The target is a bacterial C_GCAxxG_C_C family protein.

Target sequence: MESKIREAVDKKISGKYNCAQAVACSYADVVQSDEDALYNAAAAFGAGMGCMEGTCGAIVGAGIVLGLKYKDKARAMKALKQVLLAFKQRNGCTICKQLKGLETKKVVRECNDCVADAAEFLENVLTAE

Starting minibinder sequence: QNAIAAALKSREGRLRFQERLRRRLFRILRRIIRRRNPGLSEEELDVQTRVEIHYLEQVYDWPTLFIIAQIL

Predicted structure:
Amino acid sequence: MESKIREAVDKKISGKYNCAQAVACSYADVVQSDEDALYNAAAAFGAGMGCMEGTCGAIVGAGIVLGLKYKDKARAMKALKQVLLAFKQRNGCTICKQLKGLETKKVVRECNDCVADAAEFLENVLTAE
Amino acid sequence: QNAIAAALKSREGRLRFQERLRRRLFRILRRIIRRRNPGLSEEELDVQTRVEIHYLEQVYDWPTLFIIAQIL
């Protein structure tokens, strides 16, 4: 599989995609889906579900890809758990407000890096099969 | 050489523009939020301002954010 990590980060940097959209839309050809469908499916999950209280949007975007790739809830849930746990192992947290240091005032991981991490861990799961 | 230089200039230039715009938006929005919520502590004000900026960055593209910052 050709790596999409750089493409996902470039989408996020462009400002036209939120973190969830940037990850999900980069794998449109891998899941044989229309990019507009991925764009809209992922749209609501940016900024920790709008208030920074939710899961990092990049991880949610990876979940959308896995669901469409496997079309089997058991496989998709198992795979996303691996992505989430790898993300947590690297970064120490998965919740938007914690990653951005909302209360600590110390950023743990910037959005561009979260997109790169989620894309990397997604690709690790997709290629392990 | 041209593809690599263009990509680095485009990406780095965009990131610097975005960071300067983010700082400007922080100052503007902090003032607006303070005015609308005069009972907030300075720490609460900072937190709410950072939440709002993070939200706007995920909703709008950067040219649009630039226009918003000019109007405010």

Every structure and every effect on binding described here comes from computation, not experiment.

In the first step, V47R+W62Y is examined. Predicted binding to the target is essentially unaffected. On binder helix 2, R47 keeps the valine's packing against target L102 and adds salt bridges to target E53 and E103. On helix 3, Y62 rests against target G15, which the tryptophan only grazes, and binder D61 gains a backbone hydrogen bond to that glycine. The added contacts bring no clear benefit, so the starting design remains the parent sequence, the best so far and the basis for the next step.

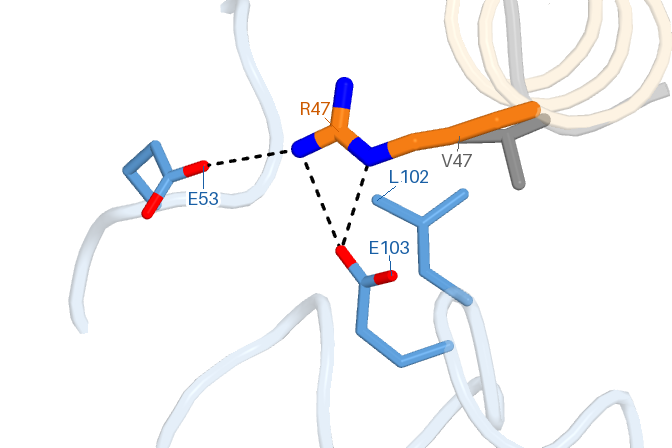
V47R beside target E53, L102 and E103, with the old side chain in gray, the new one in orange and target residues in blue. Each close-up shows one of several predicted models, with close polar atoms joined by dashes; the text counts only contacts that most of the models share.

If the binder is edited by E43D+D46E+V51I, it is predicted to bind about as strongly. Both acidic positions, on helix 2, go from a marginal contact with target K105 to a salt bridge, while I51 lies against target M52 and L102 as the valine does. Exposed charge pairs compete with water, which may explain the small return. None of the mutations is kept.

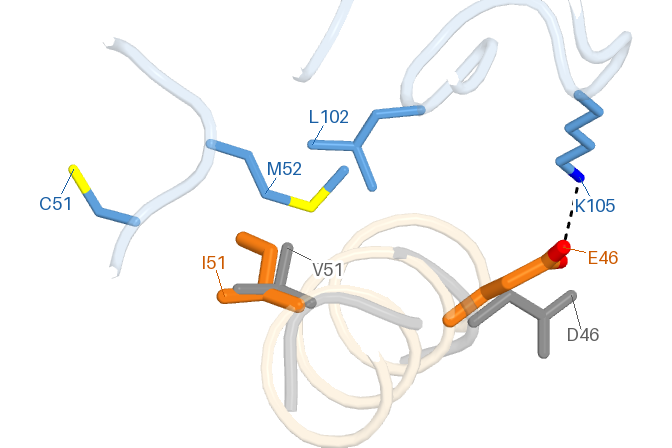
V51I and D46E with target C51, M52, L102 and K105.

Checked in silico, R24I+Y55I looks neutral. Position 24, on binder helix 1, has no stable contact with the target as either residue. On helix 2, I55 covers target G50 as the tyrosine does, suggesting that this contact needs no aromatic ring. Binder D61 also picks up packing against target K16. The parent sequence is unchanged.

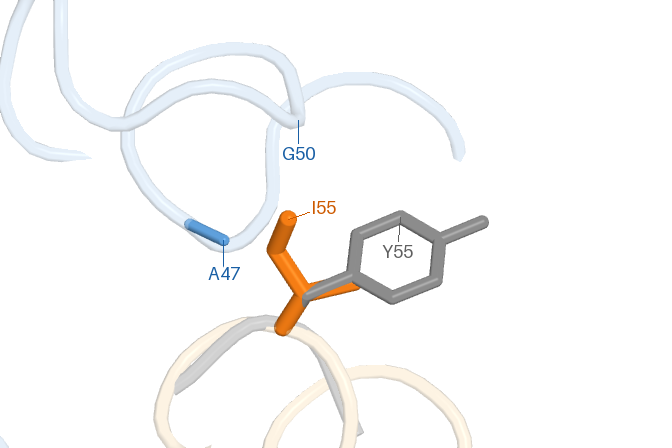
Y55I with target A47 and G50.

Next, V47R+Y55I is examined. Predicted binding is enhanced, and the double mutant becomes the parent sequence. R47 retains the contact with target L102 and pairs with target E103, an arrangement suited to arginine's aliphatic stem and charged tip. I55 stays on target G50, and binder D61 again reaches target K16. Each mutation has appeared in a neutral pair, so either they help jointly or their earlier partners masked a benefit.

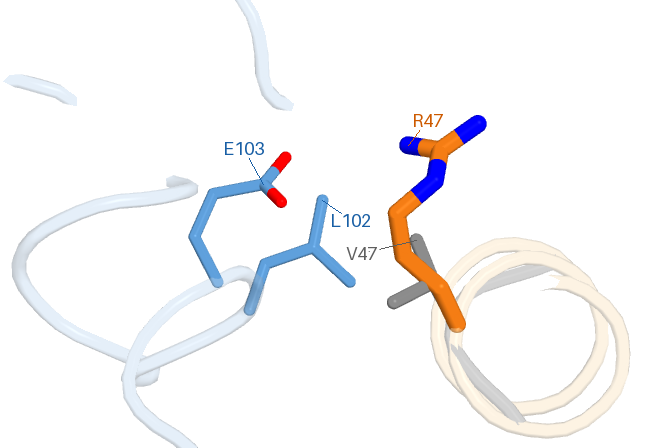
V47R with target L102 and E103.

With H54Y, the binder is expected to bind less strongly. H54, on helix 2, nestles among target A47, M52, C96 and K100. The tyrosine cannot be placed reliably, so its contacts offer no explanation, although a larger ring may be harder to accommodate in this setting. Histidine is retained.

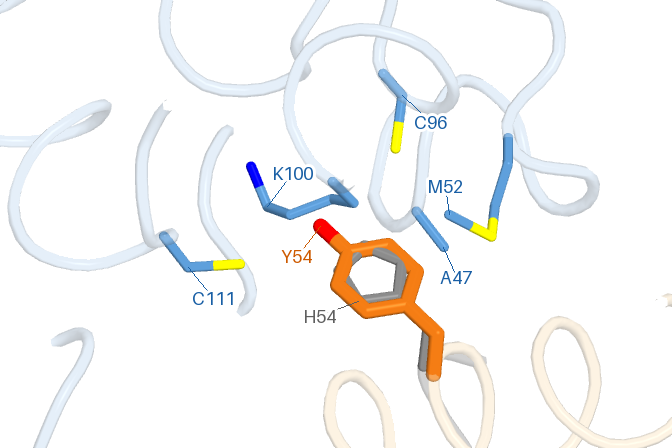
H54Y with target A47, M52, C96, K100 and C111.

Modelled together, E43D+H54Y+Q58E looks like a downgrade and is not carried forward. D43 forms a salt bridge to target K105, and Y54 adds target C111 to the histidine's neighbours. On helix 2, E58 preserves the glutamine's hydrogen bonds to the backbone of target C19 and A47 and gains a salt bridge to target K12, but leaves target G46. Binder D61 loses its packing against target K16. The preceding step makes tyrosine a plausible cause of the decline.

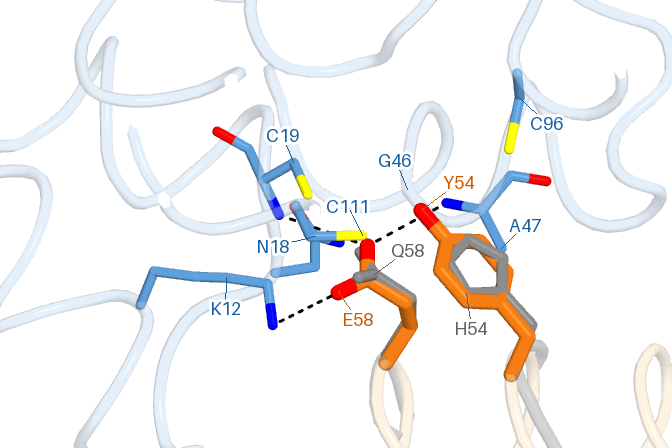
Q58E and H54Y with target K12, N18, C19, G46, A47, C96 and C111.

Here W62Y is examined alone. Computed binding is about the same. The tryptophan skims target I13, S14 and G15, whereas the tyrosine makes no lasting contact. Elsewhere, binder R11 moves away from target R6 and pairs with target E110, and binder V51 meets target C51. Against this, binder R11 and L15 lose their packing on target I13, and binder R50 approaches the like charge of target K105. These shifts may cancel, and W62 stays.

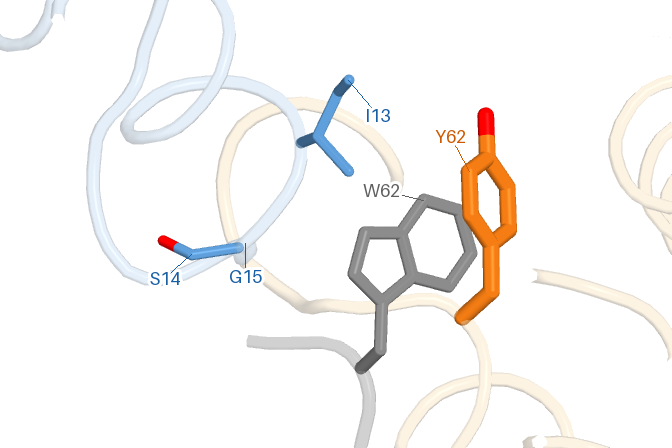
W62Y with target I13, S14 and G15.

If R14K is introduced, the binder is predicted to bind more strongly. In the parent sequence, this helix 1 arginine only brushes target I13, whereas the lysine packs against it. Since the charge is conserved, the gain probably reflects a better fit of lysine's slender, flexible chain to the hydrophobic isoleucine. K14 is carried forward.

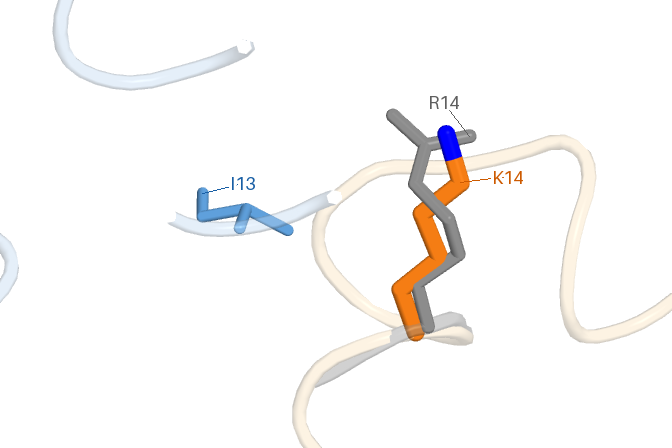
R14K with target I13.

Assessed computationally, R11N+E43D+D61S looks like an upgrade, and all three mutations enter the parent sequence. On helix 1, R11 forms a salt bridge with target D10 but lies near the positive charge of target R6. N11 hydrogen-bonds to D10 without that repulsion and still covers target I13. The start of the helix also engages, with binder A3 against target I5 and R6 and binder I4 against target A116. D43 pairs with target K105, while loop residue S61 gives up the aspartate's backbone hydrogen bond to target G15 and its packing on G15 and K16. Better seating of helix 1 is a plausible explanation, but no single mutation is isolated.

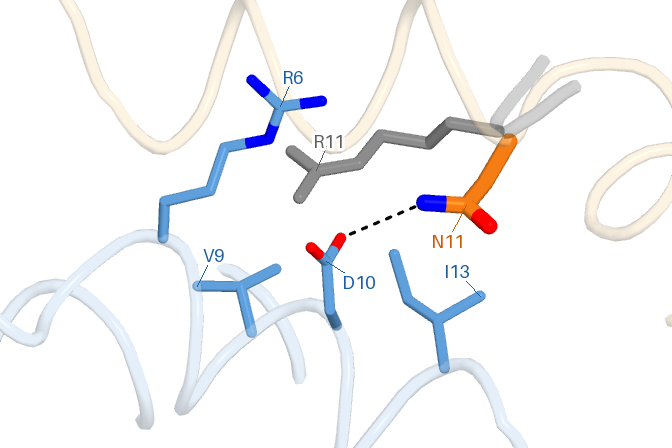
R11N with target R6, V9, D10 and I13.

The next step examines A3S+L8V+D43E+I55M. Predicted binding is greatly diminished. S3 keeps the contacts with target I5 and R6, and M55 remains on target G50. On helix 1, V8 loses the leucine's faint contact with target I13 and N112. E43 gives up the salt bridge to target K105, and binder R50 no longer lies against target L102. These modest changes do not clearly account for so large a drop. The parent sequence stands.

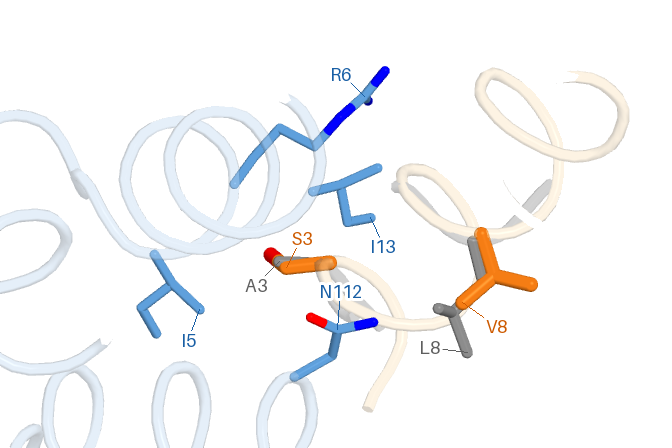
A3S and L8V with target I5, R6, I13 and N112.

Carrying D43E+R47V+H54Y+L65Q, the binder is expected to bind less strongly. E43 touches target K105 without a salt bridge, V47 keeps the contact with target L102, and position 65 on helix 3 stays out of the interface. Y54 contacts target M52 and K100 but loses A47, and binder Q58 loses its hydrogen bond to the A47 backbone. The two missing polar interactions may both contribute, and the set is discarded.

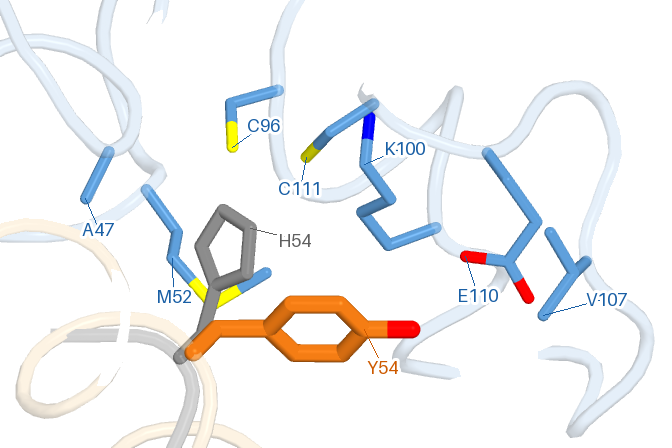
H54Y with target A47, M52, C96, K100, V107, E110 and C111.

In silico, N11R+D43E+R50Q+S61D looks like a loss and is not kept. R11 regains its salt bridge with target D10 along with its proximity to target R6, and binder A3 and I4 lose their target contacts. E43 no longer pairs with target K105. On helix 2, R50 packs against target L102 and hydrogen-bonds to its backbone, whereas the shorter Q50 only grazes target M52 and L102. D61 recovers packing on target G15 and K16, apparently too little to compensate.

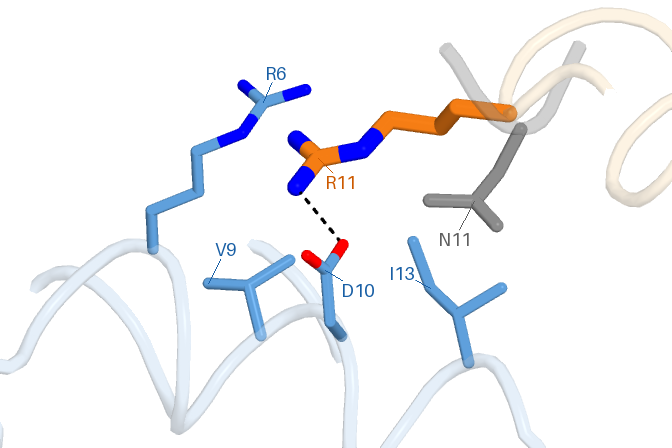
N11R with target R6, V9, D10 and I13.

Here H54Y is examined alone on the current parent sequence. Predicted binding is diminished. The tyrosine retains the histidine's contacts with target A47, M52 and K100 and adds C96 and C111, but binder Q58 loses its hydrogen bond to the target A47 backbone. In this orientation, the larger ring seems to gain packing at the expense of its neighbour one helical turn away. H54 stays.

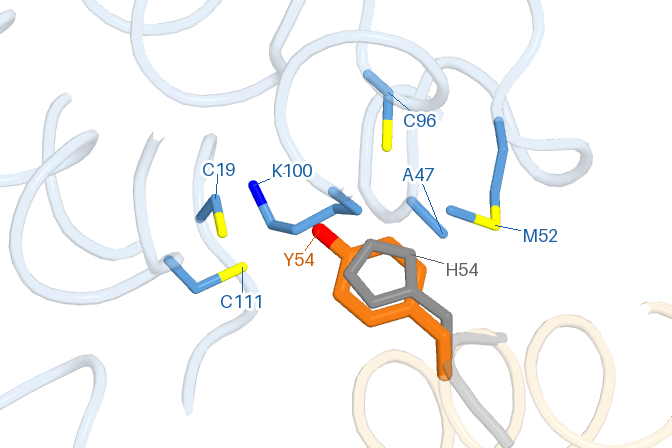
H54Y with target C19, A47, M52, C96, K100 and C111.

If the binder is edited by N11Q+Y60F, it is predicted to bind far less strongly. Q11 reproduces the asparagine's contacts with target D10 and I13, and loop position 60 stays at the fringe of target G15. Binder R47 gains a salt bridge with target E103, yet binder A3 comes away from target I5 and R6. The longer amide may shift helix 1, although a role for the lost Y60 hydroxyl cannot be excluded. Neither mutation is kept.

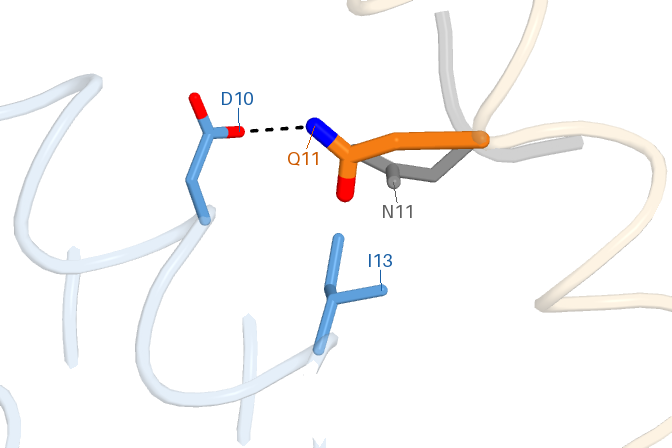
N11Q with target D10 and I13.

Checked by computation, V51A+Q58E+F66Y looks like an improvement and gives the new parent sequence. E58 keeps the hydrogen bonds to the backbone of target C19 and A47, adds packing against C19 and forms a salt bridge with target K12. A carboxylate suits a site that offers backbone amides beside a lysine. The smaller A51 retains target L102 but loses M52, and position 66 on helix 3 makes no persistent contact. E58 is an appealing explanation, but it is not isolated and has also appeared in a losing combination.

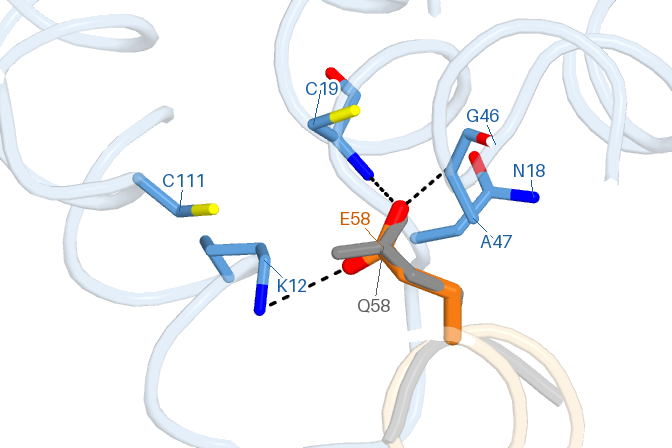
Q58E with target K12, N18, C19, G46, A47 and C111.

Now N11R+H54Y+W62Y is examined. Computed binding is sharply diminished. R11 pairs with target D10 but again sits near target R6, while binder A3 loses target I5 and R6 and binder I4 loses target V9. Y54 adds contacts with target C96 and C111, and Y62 settles on target G15. As in the other steps that replace N11, the start of helix 1 disengages, which may contribute alongside any cost of Y54. The parent sequence is retained.

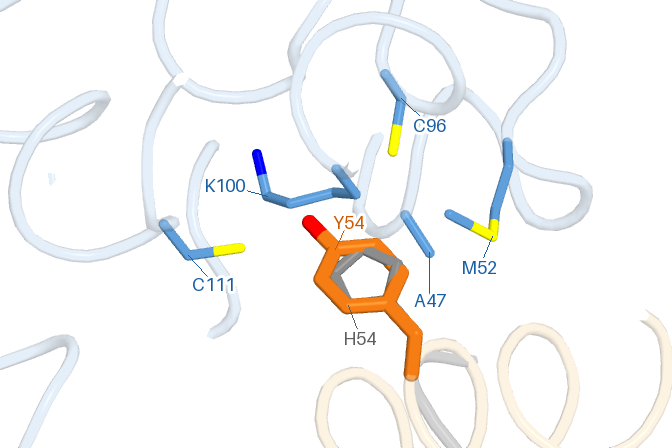
H54Y with target A47, M52, C96, K100 and C111.

With W62Y alone, the binder is expected to bind about as strongly. The tyrosine rests on target G15 in place of the tryptophan's glancing contacts with target I13, S14 and G15. This suggests that the preceding drop owes more to the other two mutations. The change is not adopted.

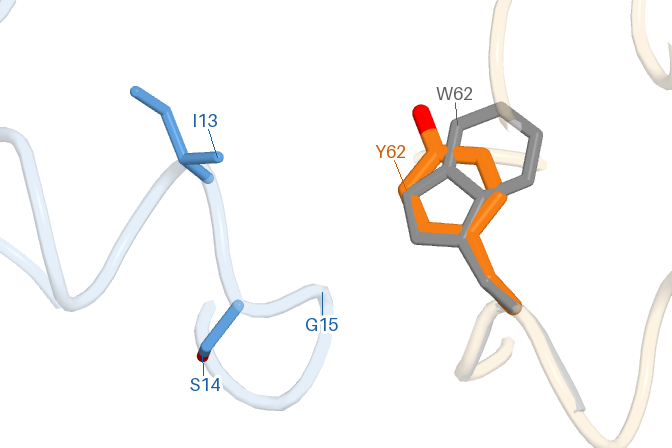
W62Y with target I13, S14 and G15.

Modelled as a set, Q1S+I28R+H54Y+S61D looks like an upgrade and yields the new parent sequence. Neither the N-terminal residue nor position 28 on helix 1 has a stable target contact before or after, and D61, like the serine, only skims target G15. Y54 keeps target M52 and K100, leaves A47 and now hydrogen-bonds to target E110, without packing on C96 or C111. Binder R50 gains a hydrogen bond to the backbone of target G101. A polar partner for the hydroxyl may be why tyrosine is tolerated here, but the contacts do not show what brings this about or which mutation supplies the gain.

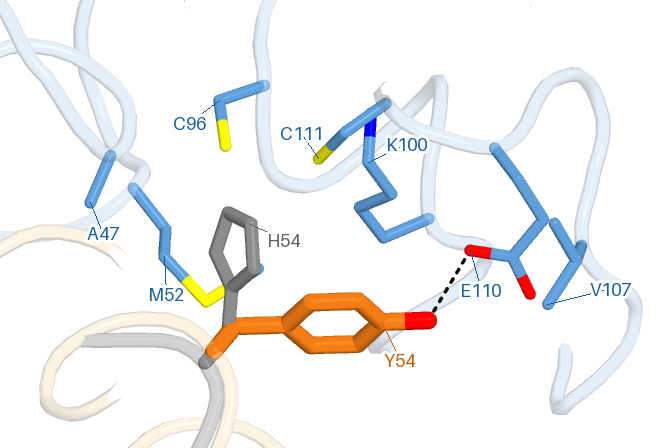
H54Y with target A47, M52, C96, K100, V107, E110 and C111.

On this parent sequence, W62Y is examined again. Predicted binding is essentially unaffected. The tyrosine trades light contact with target I13, S14 and G15 for packing on G15, consistent with a peripheral position that accepts either aromatic residue. W62 is retained.

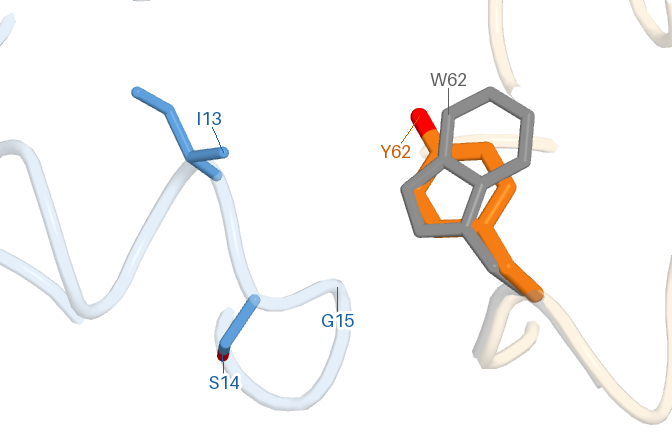
W62Y with target I13, S14 and G15.

The best design overall is therefore the starting binder with Q1S+R11N+R14K+I28R+E43D+V47R+V51A+H54Y+Y55I+Q58E+F66Y, position 61 having returned to aspartate. It is predicted to bind far better than the start, and its interface is modelled with confidence.

Final sequence: SNAIAAALKSNEGKLRFQERLRRRLFRRLRRIIRRRNPGLSEDELDRQTRAEIYILEEVYDWPTLYIIAQIL

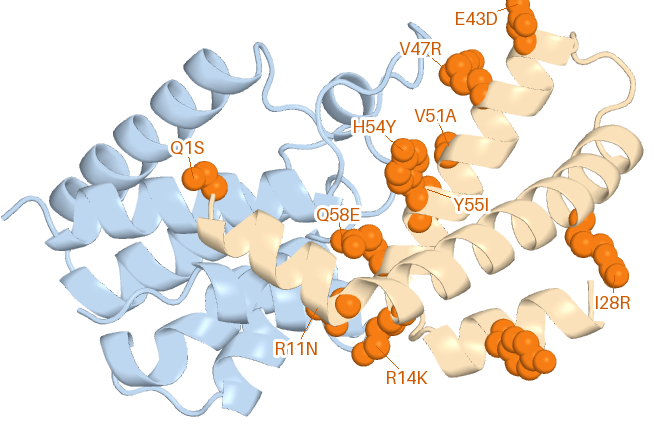
The whole final complex, with the target in pale blue, the binder in pale orange and side chains that differ from the start as orange spheres.

The predictions favor a binder that engages this target through two helices. On helix 1, they favor side chains that surround target I13, namely N11, K14 and L15, with Q18 hydrogen-bonding to its backbone. Lysine over arginine at position 14 is the only gain traced to a single mutation. Position 11 appears best served by a short, neutral hydrogen-bonding partner for target D10. With asparagine there, the small A3, A6 and A7 lie against target I5, R6 and V9, binder I4 meets target D113 and A116, and binder S10 hydrogen-bonds to target R6.

On helix 2, the favored design matches the target's charges, placing D43 at target K105, R47 at target E103 and E58 at target K12, although extra salt bridges do not always improve predicted binding. It also bonds to the target backbone, using a long donor, R50, at G101 and L102 and an acceptor, E58, at C19 and A47. Aliphatic residues at binder positions 51 and 55 cover target L102, G50 and M52. Position 54 places a ring against target M52 and K100. Histidine is the safer choice there, since tyrosine accompanies a predicted gain only when it hydrogen-bonds to target E110.

The predictions argue against tyrosine at position 54 without that partner. On the less direct evidence of combined mutations, they also disfavor arginine or glutamine at position 11 and changes that loosen binder R50 from target L102. Exchanging tryptophan for tyrosine at position 62 offers no predicted benefit.